# Binding a mixed polar and nonpolar surface on a TnsA domain

A protein surface that intermingles hydrocarbon with charge poses a chemical problem: a partner must cover the nonpolar patches while compensating the polar groups it removes from water. The site studied here, on a TnsA endonuclease N-terminal domain-containing protein from Burkholderiales, spread such a mixture over helices, a strand and loops. Every structure and effect reported came from a computer model's assessment of the interface, not from measurement.

Target sequence: MVHWESLLERDAIYHFEYHPLVISYQEQPSIEIYYDALGKQHRYFPDFRLNLMDGSEIYIEVKPARFLATKKVQEKLQAVATRFEEQARQFRVMTEVEIRRQPLFANLIQIHKSSKRAAQIEPDTQMIKTLSGGPRWTLSDLCKKLLGIGQVLRLVRSKHLRVNLEASLSDDTEVWLADAHGGCNGSFYI

Starting minibinder sequence: MNDETAYLLFVLFNQPPLKNALTPEEAEFVSRLRKEFFEEGKAPSEEEFKRLKEIYERAKKELQ

Co-folded model of the target and the binder:
């Protein structure tokens, strides 16, 4: 049986996998310490560590929001957050409130499904750099030129195209060549 | 609503990117609601919850 928390952790991984600025992530990266209100030392095991393009790291706790409603959990996570802040290290709690927010989550799932097609057709990353009408297209124009949204999403997955994943995708959605001057960076809040 | 309230109060009070994006008035509002929620067992009103969500969404946009 798959635990509810493990399903939520899998859903969080879609954020990490398809975020343009996350280079890599590690599950259960470390044993950390924190101190409770009485000064007693405790051990803490973060769920993930993200490595970002700028060289920074973010430690992640994935927890269902209902557990944050208890004072005991709030006090523990506050003590953990305080300890990370004292060390100038980044710590964030993610719940389904953010992990499954729409339309972002639906967009991430759609990108994920584009990578699972049996043909595994690799996008032509050199052609996209010289494709007419760039470095900015509407989604509809790009779909016509690439013969389907699946190819566009594969280029987003491979980080060659950028799109605002916090908005619903429509015919008028702007799609940018990665690294284009003045373009969308594709980032979303984690 | 209690689940989302707990989440919003935690991140706006404790997590530096969002916590640091609050105005002094917003920080006081969040601090009061946090005390009421966790120490007194008092849920925010619908108006207070709406404002809490608006603060959260604005702060996230500023970090992007």
């Amino acid at each position: 049986m798959v635990h509810w928390e493990s399903l939520l952790e899998r859903d969080a991984i879609y954020h990490f996998e398809y975020h343009p600025l996350v280079i890599s992530y590690q599950e259960q990266p470390s044993i950390e310490i924190y101190y409770d209100a009485l000064g007693k030392q405790h051990r803490y095991f973060p769920d993930f560590r993200l490595n970002l393009m700028d060289g920074s790291e973010i430690y992640i706790e994935v927890k269902p929001a209902r557990f944050l409603a208890t004072k005991k959990v709030q006090e523990k996570l506050q003590a953990v957050a305080t300890r990370f802040e004292e060390q100038a290290r980044q710590f964030r709690v993610m719940t389904e409130v953010e992990i499954r927010r729409q339309p972002l989550f639906a967009n991430l799932i759609q990108i994920h499904k584009s990578s699972k097609r049996a043909a595994q057709i690799e996008p032509d990353t050199q052609m996209i750099k010289t494709l007419s009408g760039g470095p900015r297209w509407t989604l509809s124009d790009l779909c016509k030129k690439l013969l389907g949204i699946g190819q566009v999403l594969r280029l987003v997955r491979s980080k060659h195209l950028r799109v605002n994943l916090e908005a619903s995708l429509s015919d008028d959605t702007e799609v940018w060549l990665a690294d284009a001057h003045g373009g969308c960076n594709g980032s979303f809040y984690i | 609503m209690n689940d989302e309230t707990a989440y919003l109060l935690f991140v706006l009070f404790n997590q530096p990117p969002l916590k640091n994006a609050l105005t002094p008035e917003e920080a006081e509002f969040v601090s009061r609601l946090r005390k009421e929620f966790f120490e007194e067992g008092k849920a925010p009103s619908e108006e207070e919850f709406k404002r809490l969500k608006e603060i959260y969404e604005r702060a996230k946009k500023e970090l992007q």

Residues numbered up to 64 belong to the binder, and all those named with higher numbers belong to the target. The binder's first helix lay along target Ala65, Leu68, Val93 and Val97, its third met Ala69 and Gln78, and its fourth faced Glu98 and Tyr189. Each mutant was made from, and compared with, the best design so far.

## 1. Phe10His, Arg34His and Tyr56Lys

This triple mutant was disfavored by the calculation and set aside. Phe10 had rested against target Gln74, Leu77 and Val93; His10 kept the latter two, reached Leu68 and hydrogen-bonded to Gln74. His34 lost the arginine's hydrogen bond to Gln78, and Lys56 gave up the tyrosine's bond to Glu98, hardly reaching it despite their opposite charges. These losses may have outweighed the new polar contacts.

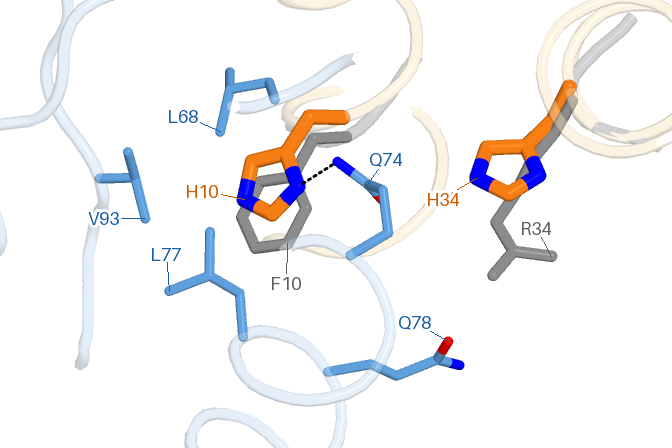
Phe10His and Arg34His near Leu68, Gln74, Leu77, Gln78 and Val93, with old side chains gray, new ones orange and target residues blue. Dashes in these pictures mark polar contacts in a single prediction; some don't hold up in repeat predictions, and the text doesn't count them.

## 2. Glu4Ile, Gln15Glu and Gln64Val

Together, these replacements gave what was expected to be a stronger binder, and all were carried forward. At the binder's C-terminus, Val64 settled against target Ser187, Phe188 and Tyr189, which glutamine had only grazed. Glu15, in a loop, preserved the contact with Arg92 and the hydrogen bond to the Val93 backbone, while Ile4 touched Val97 less than glutamate had. Nonpolar packing at the terminus and a negative charge beside Arg92 were both plausible contributors.

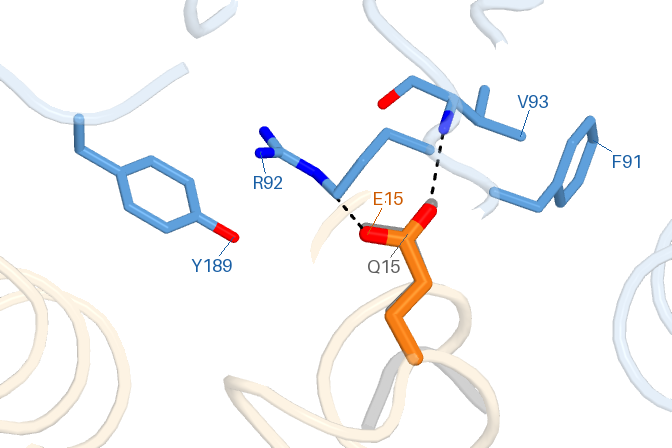
Gln15Glu beside target Phe91, Arg92, Val93 and Tyr189.

## 3. Phe38Tyr

The calculation favored this mutant, which became the best design so far. On the third helix, Phe38 had lain against target Ala69 and Gln74. Tyrosine retained both contacts, added Lys71 and hydrogen-bonded to the Leu68 backbone. The hydroxyl probably helped by satisfying a main-chain polar group without sacrificing the ring's packing.

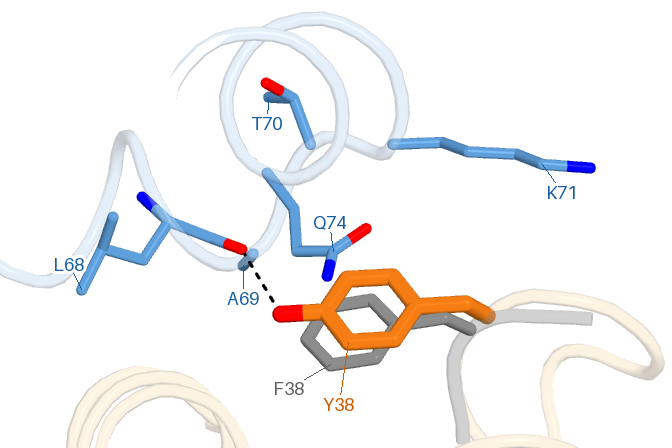
Phe38Tyr with target Leu68, Ala69, Thr70, Lys71 and Gln74.

## 4. Val11Gln

Val11Gln was expected to be a weaker binder and was dropped. Valine, on the first helix, had scarcely met target Val93, whereas glutamine hydrogen-bonded to its backbone. The contacts did not explain the result, although such a bond may fail to repay the cost of stripping water from an amide.

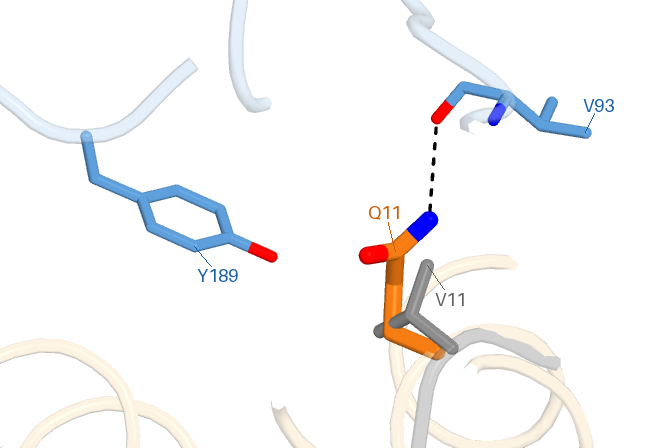
Val11Gln near target Val93 and Tyr189.

## 5. Lys60Asn

This replacement was strongly disfavored by the calculation and was not retained. From the fourth helix, Lys60 had formed a salt bridge with target Glu98 and leaned on Tyr189, despite the nearby positive charge of Arg101. The short, neutral asparagine only brushed Tyr189. Binder Tyr56 also lost its hold on Glu98, and Leu18 its contact with Tyr189, suggesting that lysine had supported neighboring interactions too.

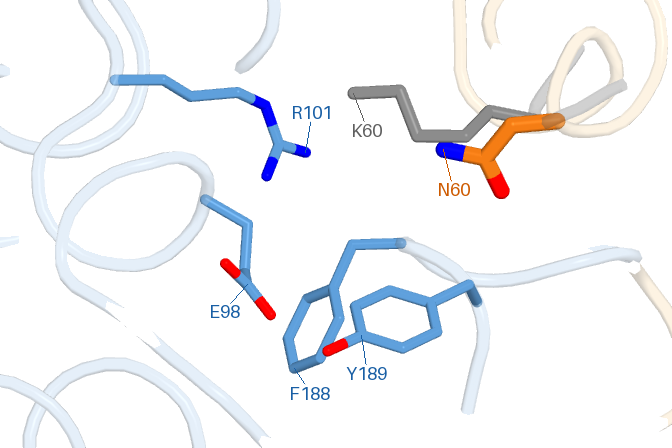
Lys60Asn facing target Glu98, Arg101, Phe188 and Tyr189.

## 6. Ala6Gln, Pro17Ser and Val64Pro

A much weaker binder was expected from this combination, which was discarded. Ala6 had fitted against target Leu68 and Ala69, Pro17 had skimmed Arg92, and Val64 had covered Ser187, Phe188 and Tyr189. The mutant could not be placed reliably on the target. Crowding at position 6 or altered backbone preferences from the proline changes were possible causes.

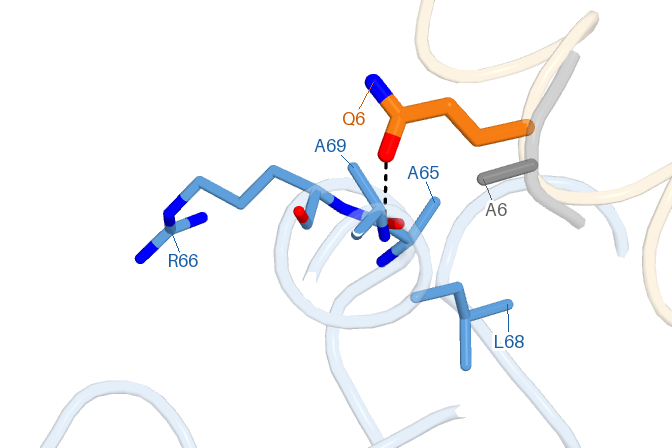
Ala6Gln near target Ala65, Arg66, Leu68 and Ala69.

## 7. Ala6Leu, Phe10Tyr and Tyr38Ile

The calculation strongly disfavored this mutant, leaving the best design so far unchanged. Leu6 added target Arg66 to alanine's contacts, and Tyr10 exchanged Gln78 for Leu68 while staying on Leu77 and Val93. Ile38 kept only Ala69, losing Lys71, Gln74 and the bond to the Leu68 backbone. Removing that tyrosine was a likely cost, though the other replacements may have shared responsibility.

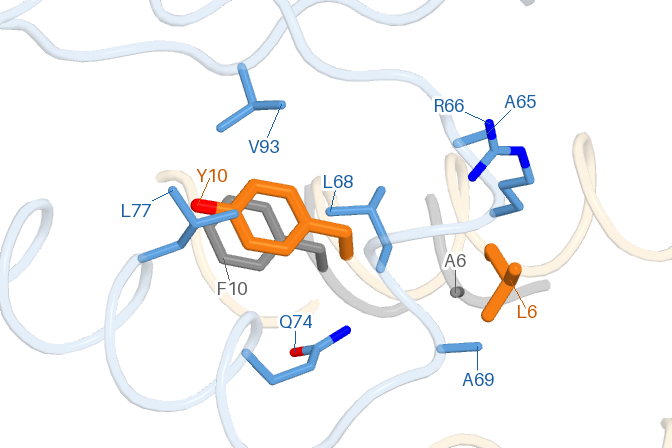
Phe10Tyr and Ala6Leu among target Ala65, Arg66, Leu68, Ala69, Gln74, Leu77 and Val93.

## 8. Phe10Ile, Glu15Tyr and Tyr38Leu

These replacements were expected to weaken binding greatly, and none was kept. The binder adopted a different pose, with Ile10 on target Met127 and Ile128, Tyr15 on Ala119 and Ile121, and Leu38 on Gln126 and Met127. Changing residues that had engaged Leu77, Arg92 and Leu68 all at once may have removed too much of what specified the original site.

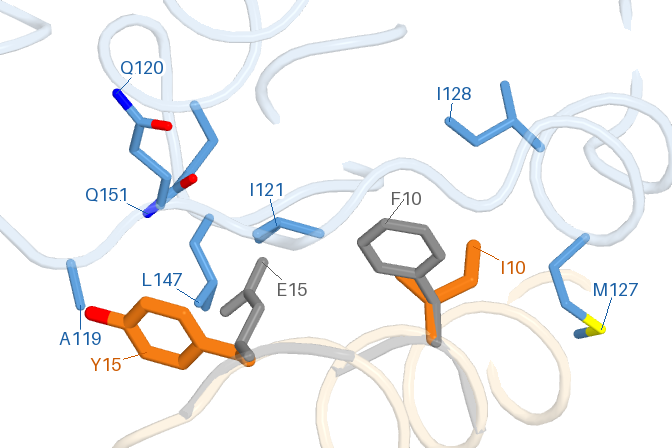
Phe10Ile and Glu15Tyr, with the old binder laid onto the new pose, near target Ala119, Ile121, Met127 and Ile128.

## 9. Arg34Lys and Lys60Arg

This pair was favored by the calculation and entered the best design so far. Lys34 kept the hydrogen bond to target Gln78 but lost the one to Gln74. Arg60 formed its salt bridge with Glu166 instead of Glu98, remained on Tyr189 and lay against Arg101. Flat guanidinium groups can associate despite like charge, especially beside a carboxylate, so position 60 was the likelier source of the gain, though it was not changed alone. Binder Ile4, Phe10 and Phe13 also gained contacts with Val97, Leu68 and Gln78, respectively.

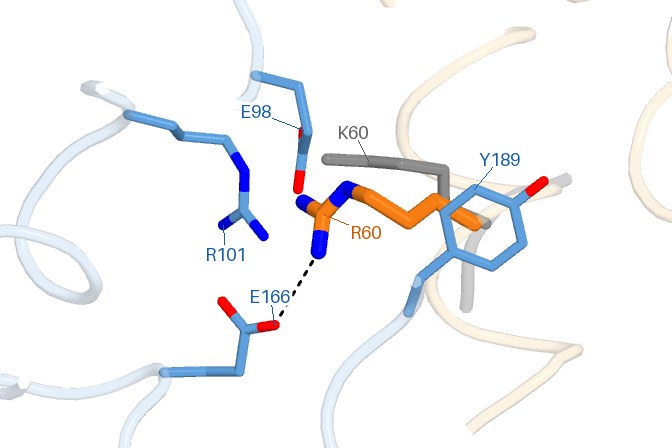
Lys60Arg among target Glu98, Arg101, Glu166 and Tyr189.

## 10. Phe10Leu and Glu57Arg

The double mutant was expected to be a far weaker binder and went no further. Phe10 had spanned target Leu68, Leu77, Gln78 and Val93, while Glu57 had just reached Arg101. No dependable pose emerged. Leucine may have underfilled the ring's place, or the charge reversal may have repelled Arg101.

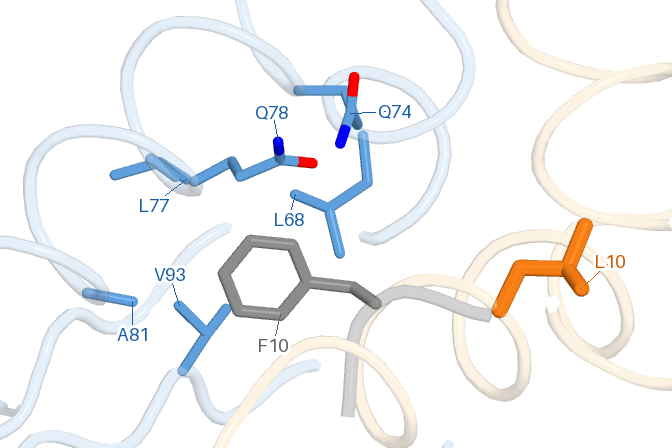
Phe10Leu, laid onto the earlier design's pose, with target Leu68, Gln74, Leu77, Gln78, Ala81 and Val93.

## 11. Glu15Leu, Leu18Ala and Lys19Ala

Strongly disfavored by the calculation, this mutant was also set aside. Glu15 had engaged target Arg92 and Val93, while on the second helix Leu18 had touched Tyr189 and Lys19 had paired with Glu85. The binder's position became uncertain, perhaps because this short segment lost polar and nonpolar support together.

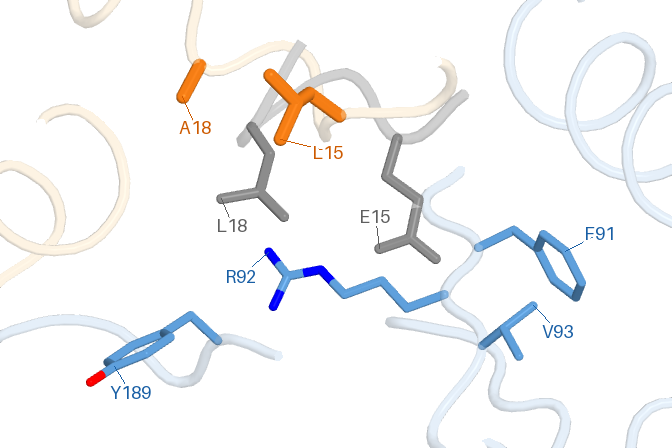
Glu15Leu and Leu18Ala near target Phe91, Arg92, Val93 and Tyr189.

## 12. Asp3Thr and Tyr38Phe

Weaker binding was expected for this pair, so neither was adopted. Thr3 stayed on target Ala65 and Arg66 and removed a negative charge near Glu96. Phe38 retained Ala69 and Gln74 but lost Thr70, Lys71 and Leu68, including the backbone hydrogen bond. Read alongside mutant 3, this pointed to the missing hydroxyl.

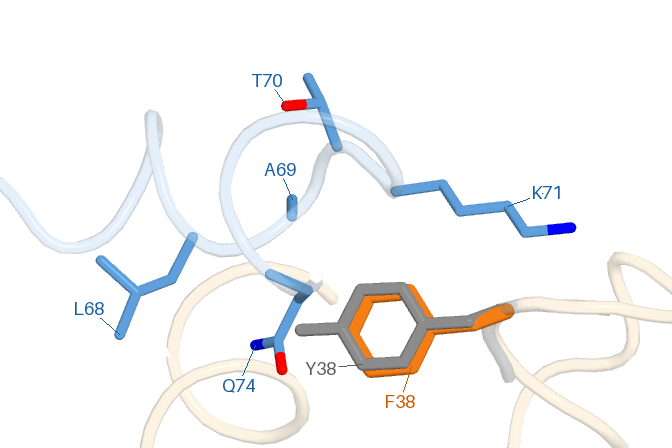
Tyr38Phe beside target Leu68, Ala69, Thr70, Lys71 and Gln74.

## 13. Phe13Ser and Glu15Thr

The calculation was essentially indifferent to these replacements, and the best design so far stood. Ser13 lost phenylalanine's contact with target Gln78; Thr15 remained against Arg92 but no longer bonded to the Val93 backbone. Unless the effects canceled, neither the ring at 13 nor the charge and hydrogen bond at 15 was essential.

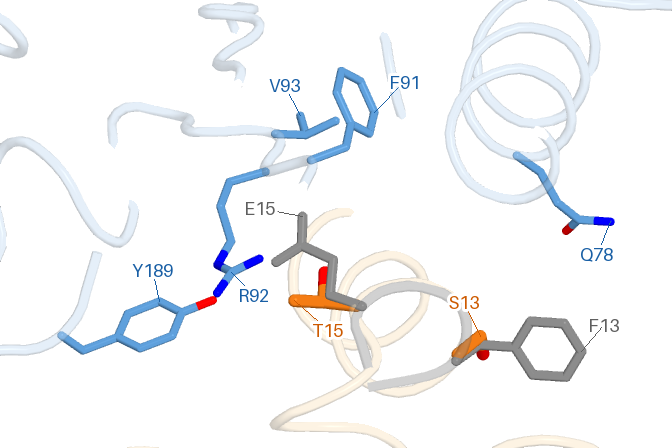
Glu15Thr and Phe13Ser with target Gln78, Phe91, Arg92, Val93 and Tyr189.

## 14. Phe10Ile and Glu15Ile

This mutant was disfavored by the calculation and was not carried forward. Ile10 touched target Leu68 and Gln74 but relinquished Leu77, Gln78 and Val93. Ile15 moved from Arg92 to Phe91 and met Val93 without a hydrogen bond. Since mutant 13 had tolerated losing that bond, poorer packing at position 10 seemed the likelier cause.

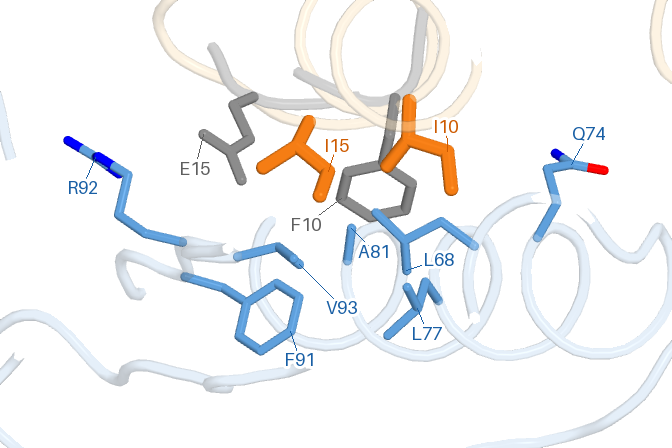
Phe10Ile and Glu15Ile among target Leu68, Gln74, Leu77, Ala81, Phe91, Arg92 and Val93.

## 15. Arg60Gln

Arg60Gln was expected to be a much weaker binder and was rejected. Glutamine still reached target Tyr189 but lost the Glu166 salt bridge and the Arg101 contact, and binder Tyr56 lost its bond to Glu98. As with asparagine, a neutral amide apparently could not substitute for a long, positive side chain.

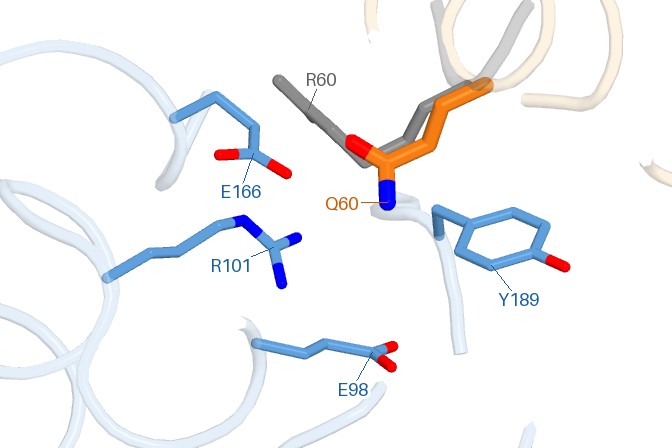
Arg60Gln near target Glu98, Arg101, Glu166 and Tyr189.

## What the predictions favored

The best design overall was mutant 9, carrying Glu4Ile, Gln15Glu, Arg34Lys, Phe38Tyr, Lys60Arg and Gln64Val. Its interface was modeled with confidence, and it was expected to bind far more strongly than the starting design.

Final sequence: MNDITAYLLFVLFNEPPLKNALTPEEAEFVSRLKKEFYEEGKAPSEEEFKRLKEIYERARKELV

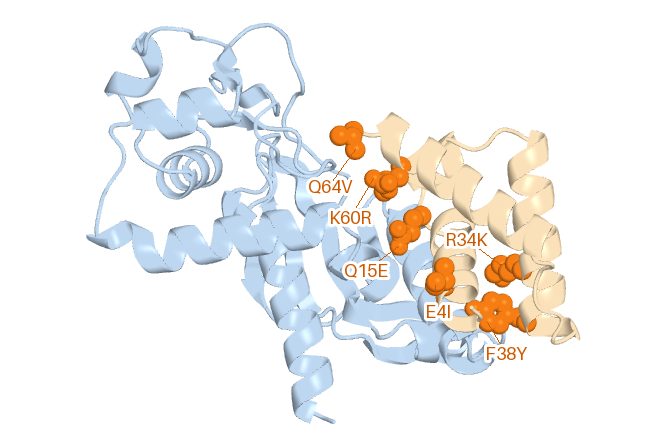
The final complex, with the target pale blue, the binder pale orange and side chains that differ from the start as orange spheres.

Single replacements gave the clearest lessons. The predictions favored tyrosine at binder position 38, bonded to the target's Leu68 backbone, and a long cation at 60, lying on Tyr189 and paired with Glu98 or Glu166. Grouped replacements supported, less certainly, phenylalanine at 10 against Leu77 and Val93, a small residue at 6, valine at 64, and retention of Leu18, Lys19 and Tyr56. Position 13 appeared tolerant, and 15 accepted several polar residues beside Arg92.

The changes to avoid, by these predictions, were neutral amides at 60, glutamine at 11 and loss of the tyrosine at 38. Replacing Phe10 also warranted caution, since every mutant that did so was disfavored, although none tested that position alone.